Biochemist: The target is a DUF1330 domain-containing protein from Alteromonadales: MKCYVITNYSVDQNKLDEYLEYTKKATEITTKFGGRLLVASQENQVVEGHPENIIAVIEFDSKEQAQMWYTSEEYTAIKDLRTKVTIAGWLIFSDEFKL

The starting design is a 94-residue minibinder: MELRRYFFMVVVEVPPEEAEEVAERFRAAVERVVERLGVKEYRLNIVLPGDALLVAGYIEAASEEGFEELKRELERIAEEARREYRRARRRRRR

A model of the two together, with the target as the first chain:
């Protein structure tokens, strides 16, 4: 059962160098752990609510694989590059819906 | 007039064999806009894991108008790459 890592956040414009370093490293690590980056966008149409401007969606083959990625030494070593530059946001794991 | 940083990020699917060529199209477009606008500070990262190409960066520009030109160029290249990918997938049936 696939698992989706869904994140919505905004970043401090004065810290874009750190954020760019994060995106480069994180994309490489995500792929190593079998994640597929389905969405990465800073410009989204808001239909309802008040989301932050950045949306990213990563697909993993299982929740266990997503957990291995998130708790890996590789990702843990770079997580600060995102969290320290984030003004607001969240990250969740959500399982594939199947009926 | 105050300079601002304008962030951009695009993801497209590309066949691995075409990834360097598509990446160069994005790089060349950013460089053309940067040169034409006289941008002094910019960053560009292009990452090529698997079938995904991530293009992310920023420019320092005096106006949103210059950034809109960059966005149009990136969107144009992304649309072209997506069409090419869809065509390539259809042909692989044989």
């Amino acid at each position: 059962m696939k698992c989706y890592v869904i994140t919505n956040y905004s970043v401090d414009q004065n810290k874009l160098d750190e954020y760019l370093e994060y995106t480069k490293k994180a994309t490489e690590i995500t792929t190593k752990f079998g994640g597929r980056l389905l969405v990465a966008s800073q410009e989204n149409q808001v239909v309802e609510g008040h989301p932050e401007n950045i949306i990213a969606v990563i697909e993993f083959d299982s929740k266990e694989q997503a957990q291995m990625w998130y708790t890996s030494e590789e990702y843990t070593a770079i997580k600060d590059l995102r969290t320290k530059v984030t003004i607001a946001g969240w990250l969740i794991f959500s399982d594939e819906f199947k009926l | 007039m105050e300079l601002r940083r304008y962030f951009f990020m695009v993801v497209v699917e590309v066949p691995p064999e075409e990834a360097e060529e598509v990446a160069e199209r994005f790089r060349a477009a950013v460089e053309r806009v940067v040169e034409r606008l006289g941008v002094k500070e910019y960053r560009l990262n292009i990452v090529l894991p698997g079938d995904a190409l991530l293009v992310a960066g920023y420019i320092e520009a005096a106006s949103e108008e210059g950034f809109e030109e960059l966005k149009r160029e990136l969107e144009r290249i992304a649309e072209e790459a997506r069409r090419e990918y869809r065509r390539a997938r259809r042909r692989r049936r044989r």

Where do they meet?

Structural biologist: The binder's sheet covers a target helix, from L16 to T31, and a neighbouring target strand that includes L37, A40 and S41. Binder M9 makes a backbone hydrogen bond to target Q42 just beyond it, while binder R43 and K71 form salt bridges with target D17 and E43. Every structure and outcome here comes from prediction, with nothing measured in a lab.

Biochemist: In round one, is M9→I with V47→N predicted to bind more weakly than the start, or more strongly?

Structural biologist: More weakly, most likely. On the binder's first strand, M9 lies against target A40 and S41; on its second, V47 touches target K24. The variant has no reliable pose, so either the branched isoleucine or the polar asparagine could be responsible.

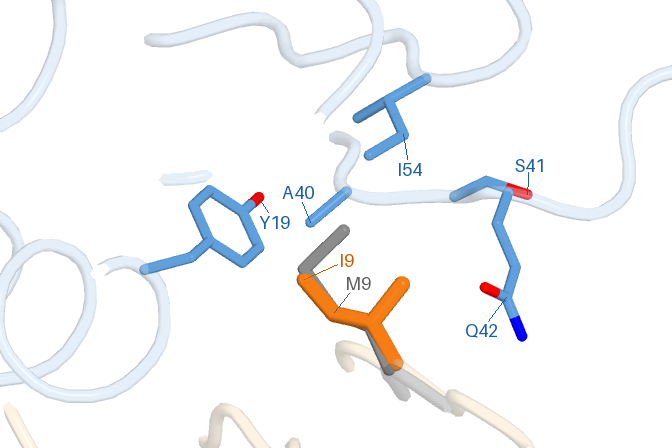
M9→I beside target A40, S41 and Q42, with the old side chain gray, the new one orange and target residues blue. Here and below, any dashes link polar atoms that lie close in one sampled model; only those that persist from model to model count as bonds in the text.

Biochemist: Are M9→K and L54→M worth making?

Structural biologist: Probably not; binding is predicted to fall sharply. L54, on the binder's third strand, normally meets target T23. The variant cannot be placed confidently, but putting a charge into M9's packing site is a plausible cost.

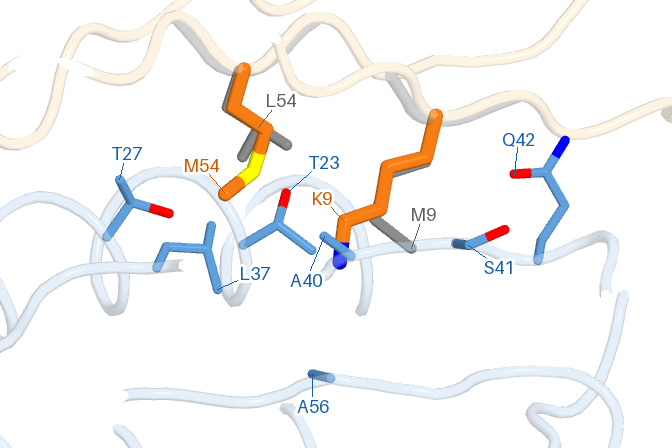
M9→K and L54→M, laid onto the earlier pose, near target T23, A40 and Q42.

Biochemist: How do R43→Y and P49→S affect predicted affinity?

Structural biologist: Predicted affinity decreases greatly. Tyrosine cannot reproduce R43's salt bridge to target D17, and serine replaces a rigid loop proline resting on target T27 and T31. With the pose uncertain, I can't separate those effects.

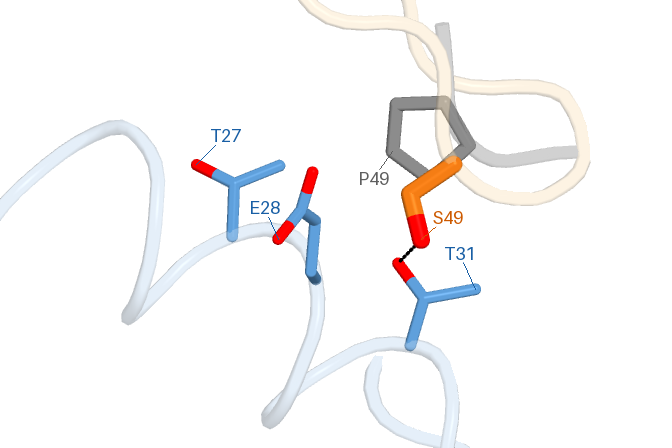
P49→S near target T27, E28 and T31.

Biochemist: Suppose we introduce R5→N and V11→W. What happens to predicted binding?

Structural biologist: It would probably weaken. Both sit on the first strand, R5 against target L16 and V11 against target L37 and A40. No dependable pose emerges; tryptophan may be too bulky, though shortening R5 could also matter.

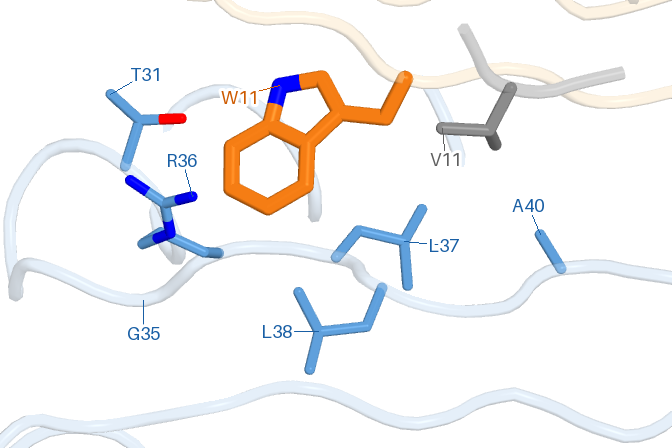
V11→W near target L37, L38 and A40.

Biochemist: With V11→L alone, is predicted binding weaker or stronger?

Structural biologist: Stronger, most likely. Leucine keeps valine's contacts with target L37 and A40 and also reaches L38 and V39, while binder M9 gains packing against target Q42. A slightly longer aliphatic side chain seems to cover this hydrophobic strand better. This single mutation gives us a new running best.

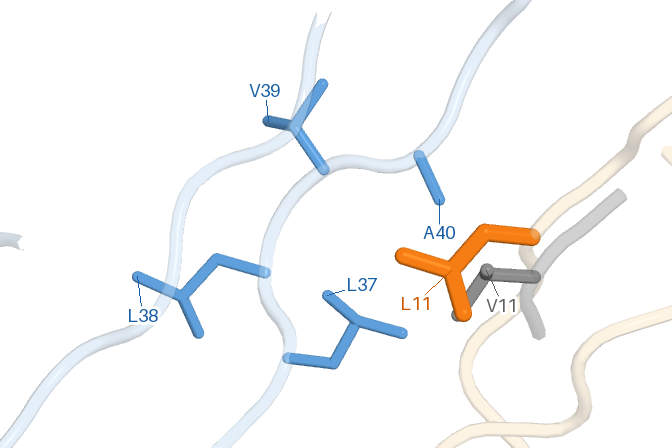
V11→L beside target L37, L38, V39 and A40.

Biochemist: Is it worth adding E13→D and A52→Q?

Structural biologist: Probably, yes; a gain in binding is predicted, and both carry forward. On the first strand, E13 has no steady partner, whereas D13 forms a salt bridge with target R36. On the third, A52 only grazes target L37, whereas Q52 hydrogen bonds to its backbone and lies against R36. Binder D51 also pairs with R36. Engaging that arginine seems to outweigh some lost packing by M9 and L11.

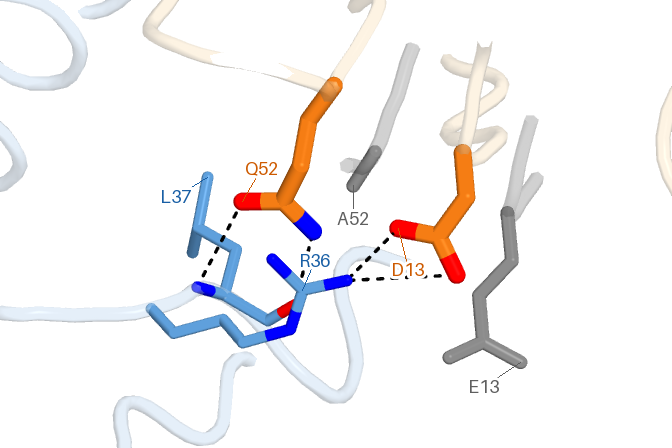
A52→Q and E13→D beside target R36 and L37.

Biochemist: What is the effect of R5→H with D51→V?

Structural biologist: Affinity is expected to decrease. Histidine still touches target L16, but binder F7 no longer does, and valine in the loop gives up D51's salt bridge to target R36. Either loss could contribute.

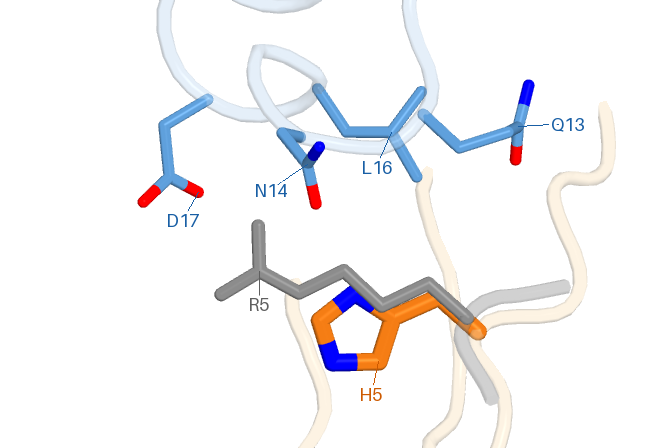
R5→H near target L16 and D17.

Biochemist: Suppose we make M9→R, Q52→T and L54→M.

Structural biologist: Binding is expected to weaken a great deal, and the pose becomes uncertain. M9's site again receives a charge, and threonine may be too short for Q52's hydrogen bond to target L37. L54 by now only brushes target T23 and T27, but I can't clear its replacement of blame.

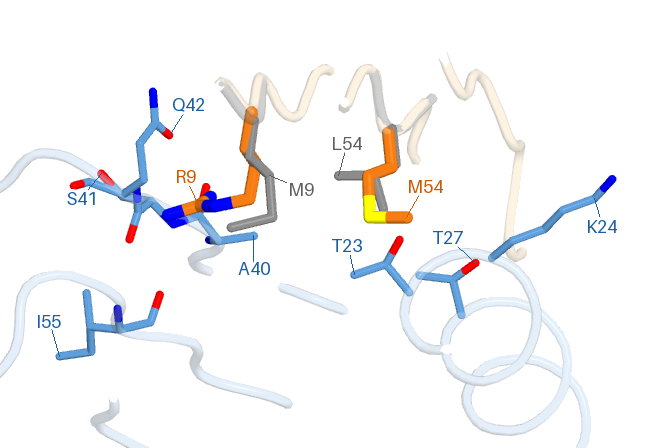
M9→R and L54→M, laid onto the earlier pose, near target T23, T27, A40 and Q42.

Biochemist: Is R43→Q with A56→V expected to bind more weakly than the running best, or more strongly?

Structural biologist: More weakly, most likely. On the third strand, valine turns alanine's glancing contact with target L20 into proper packing. Glutamine stays against L20 too, but loses R43's salt bridge to target D17, which looks like the larger effect.

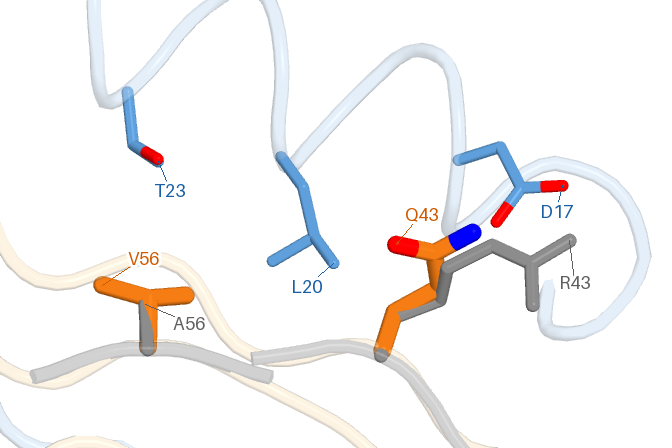
R43→Q and A56→V near target D17, L20 and T23.

Biochemist: Are M9→K, L11→F and Y85→E worthwhile?

Structural biologist: Probably not; a large drop in binding is predicted. Lysine and a bulky ring replace two residues lining the target strand around A40, while Y85, on the binder's second helix, hardly reaches target R36. Without a trustworthy pose, I can only note that a charge at position 9 again accompanies a steep loss.

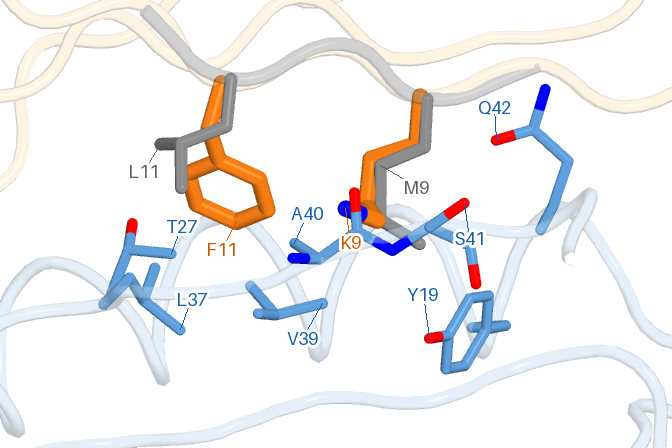
M9→K and L11→F, laid onto the earlier pose, near target L37, A40 and Q42.

Biochemist: How do L54→F and R94→Q affect computed affinity?

Structural biologist: Predicted affinity increases, and both join the running best. Phenylalanine settles against target T23 and T27, which leucine only skims, and binder M9 regains its packing on target Q42. Position 94, at the binder's tail, has no steady contact either way, so the ring is the likelier cause, though it isn't isolated.

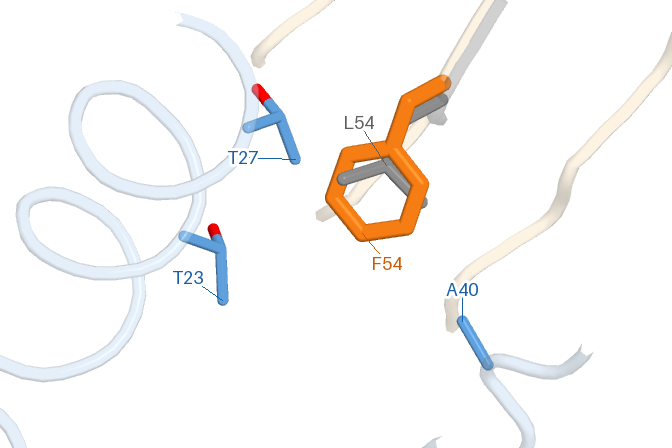
L54→F beside target T23, T27 and A40.

Biochemist: Suppose M9→Q and Q52→W go in.

Structural biologist: Binding is predicted to weaken. Methionine packs against target A40, S41, Q42 and I54; glutamine hydrogen bonds to Q42 but packs only against A40. Tryptophan reaches target T27 and L37, yet gives up Q52's contact with R36 and its hydrogen bond to the L37 backbone. Both exchanges may be unfavorable.

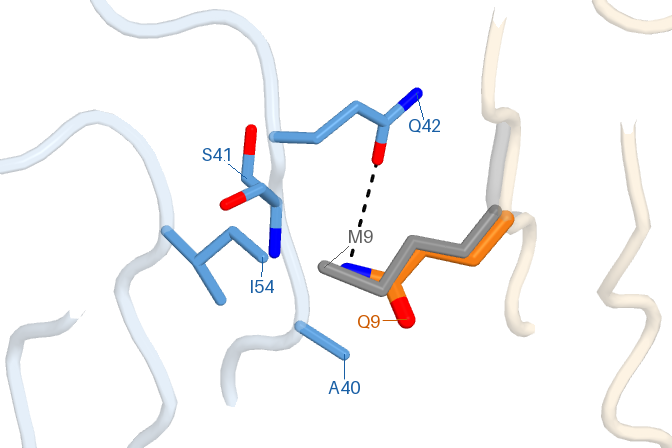
M9→Q near target A40, S41, Q42 and I54.

Biochemist: For R43→Q with D51→S, is modelled binding weaker or stronger?

Structural biologist: Weaker, most likely. The neutral replacements remove salt bridges to target D17 and R36, and binder M9 slips off target A40. Both variants carrying Q43 fall behind, which suggests the D17 pairing matters.

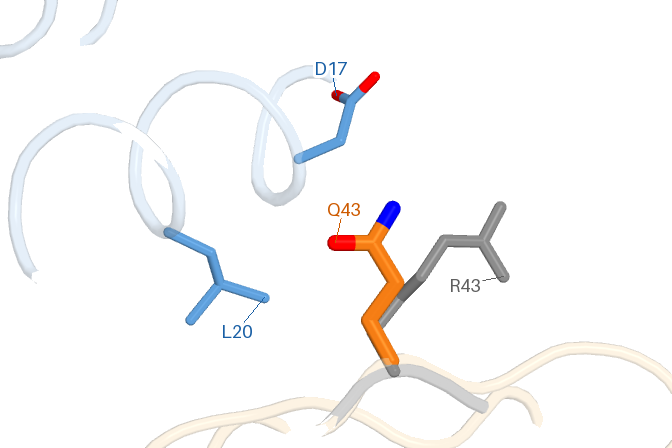
R43→Q near target D17 and L20.

Biochemist: Is F7→L with V47→L worth it?

Structural biologist: Probably, yes; binding is predicted to improve, so both stay. On the first strand, L7 gives up phenylalanine's contacts with target L16 and L20, keeps Y19 and Q42, and adds a backbone hydrogen bond to Q42. L47 extends from target K24 to T27. Binder R5 pairs with target D17, although binder F54 loses target T23 and T27. With contacts shifting both ways, the source of the gain is unclear.

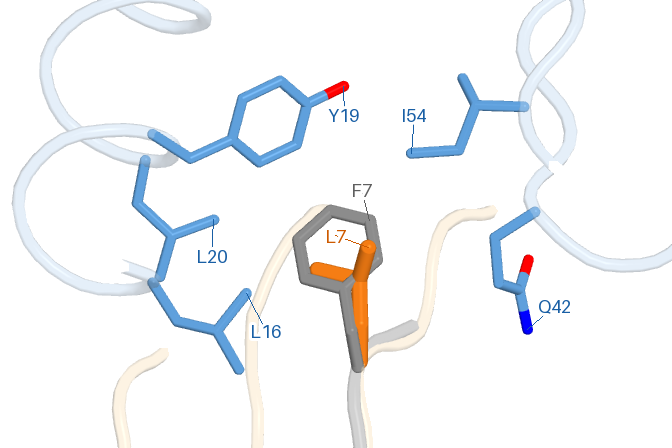
F7→L near target L16, Y19, L20 and Q42.

Biochemist: What is the effect of L48→E, D51→G and E75→D?

Structural biologist: No discernible effect on affinity is predicted, so the running best stands. Loop position 48 and helix position 75 have no steady target contact before or after. Glycine removes D51's salt bridge to target R36, which appears dispensable here, perhaps because binder D13 also serves that arginine.

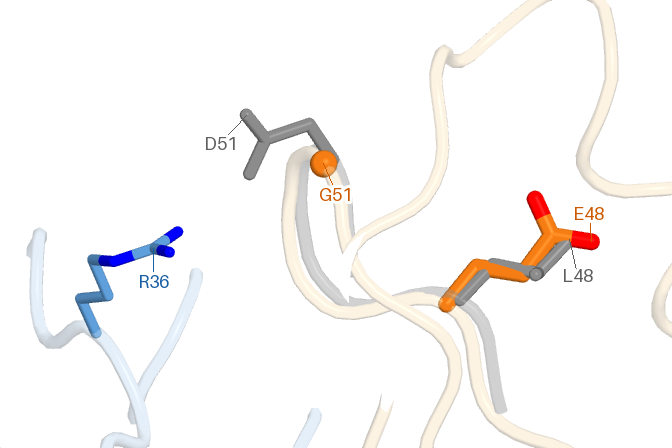
D51→G and L48→E, with target R36.

Biochemist: Suppose we introduce N45→I, G50→P and A56→V.

Structural biologist: Binding is expected to improve, and all three carry forward. I45, on the second strand, and V56 both press against target L20, which their predecessors barely reach. In the loop, P50 firms up glycine's faint contact with target T31 and makes a backbone hydrogen bond to R36, while binder D51's salt bridge disappears. Better hydrophobic coverage of the helix is a reasonable explanation. V56 also appeared in a losing variant, but that one lacked R43.

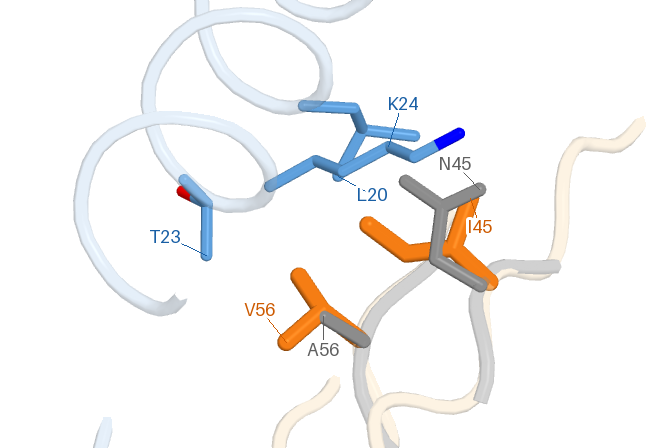
N45→I and A56→V near target L20, T23 and K24.

Biochemist: Would M9→T, D13→E and G57→L make predicted binding weaker or stronger?

Structural biologist: Much weaker, most likely. Threonine hydrogen bonds to the backbone of target A40 and Q42 but loses methionine's packing against Y19, S41, Q42 and I54. E13 keeps the salt bridge to target R36. On the third strand, G57 grazes target L20, whereas leucine finds no steady partner and might disturb the binder's own fold.

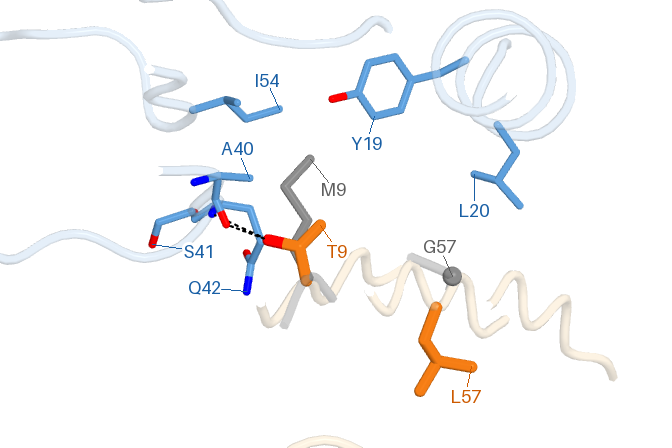
M9→T and G57→L near target Y19, L20, A40 and Q42.

Biochemist: Are G57→Q and Y58→F worth making?

Structural biologist: Probably not; predicted binding falls steeply. Phenylalanine keeps target L16 and L20 but, lacking tyrosine's hydroxyl, loses the hydrogen bond to D17. Q57 makes no lasting target contact. Both replacements of G57 accompany large losses, so there may be no room for a side chain, though neither is tested alone.

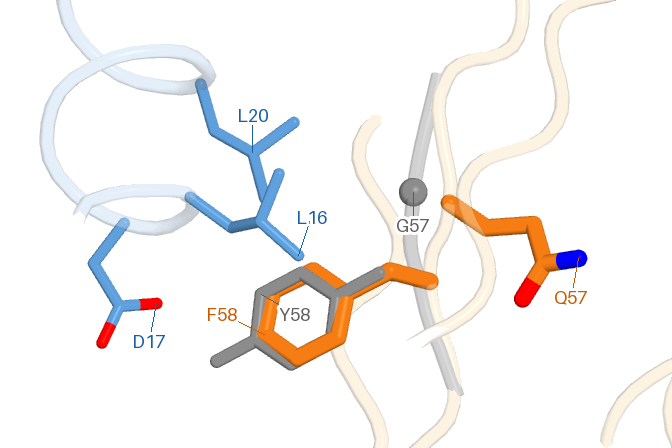
Y58→F and G57→Q near target L16, D17 and L20.

Biochemist: How do I45→L, F54→L and F67→Y affect modelled affinity?

Structural biologist: Predicted affinity barely changes, so none is kept. L45 retains target L20 and adds K24, and Y67, on the second helix, gains a hydrogen bond to target Q42 where phenylalanine has no steady contact. But L54 only skims target T23, L37 and A40, where F54 packs. The gains and losses may cancel.

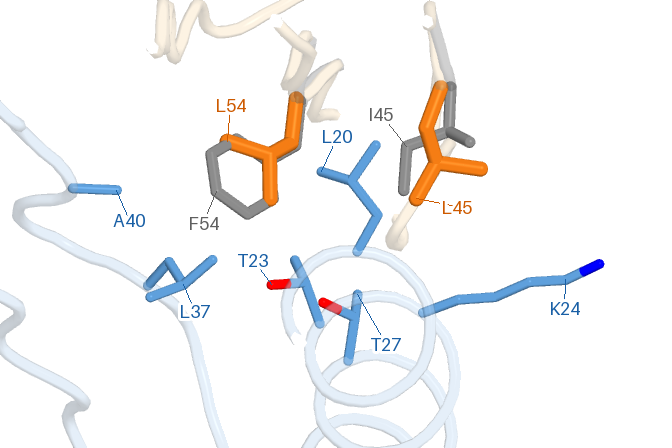
F54→L and I45→L near target L20, T23, K24, L37 and A40.

Biochemist: Which design is best overall?

Structural biologist: The one from round sixteen, with a confidently modelled interface and far better predicted binding than the start: MELRRYLFMVLVDVPPEEAEEVAERFRAAVERVVERLGVKEYRLIILLPPDQLFVVGYIEAASEEGFEELKRELERIAEEARREYRRARRRRRQ

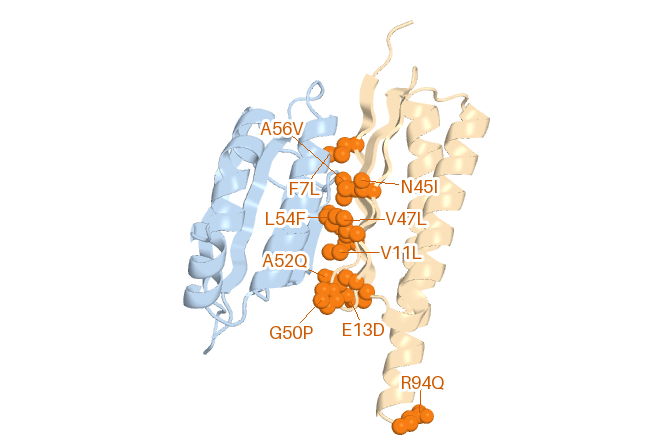
The final complex, with the target pale blue, the binder pale orange and side chains that differ from the start as orange spheres.

Biochemist: So what does this target want from a binder?

Structural biologist: The predictions favor a hydrophobic sheet face with polar anchors at its edges. Along the target strand, they favor binder M9 reaching Y19, S41, Q42 and I54, and L11 covering L37 to V39. Over the target helix, they favor aliphatic side chains at binder positions 7, 45, 47 and 56, with F54 spanning helix and strand and P50 against target T31. At the edges, binder R43 and Y58 hold target D17, binder D13 and Q52 engage target R36, and binder K71 pairs with target E43.

Most mutations come in groups, so the cautions are inferences: avoid replacing M9, especially with a charge, putting aromatics at 11, enlarging G57, or removing the charge and hydroxyl that meet target D17.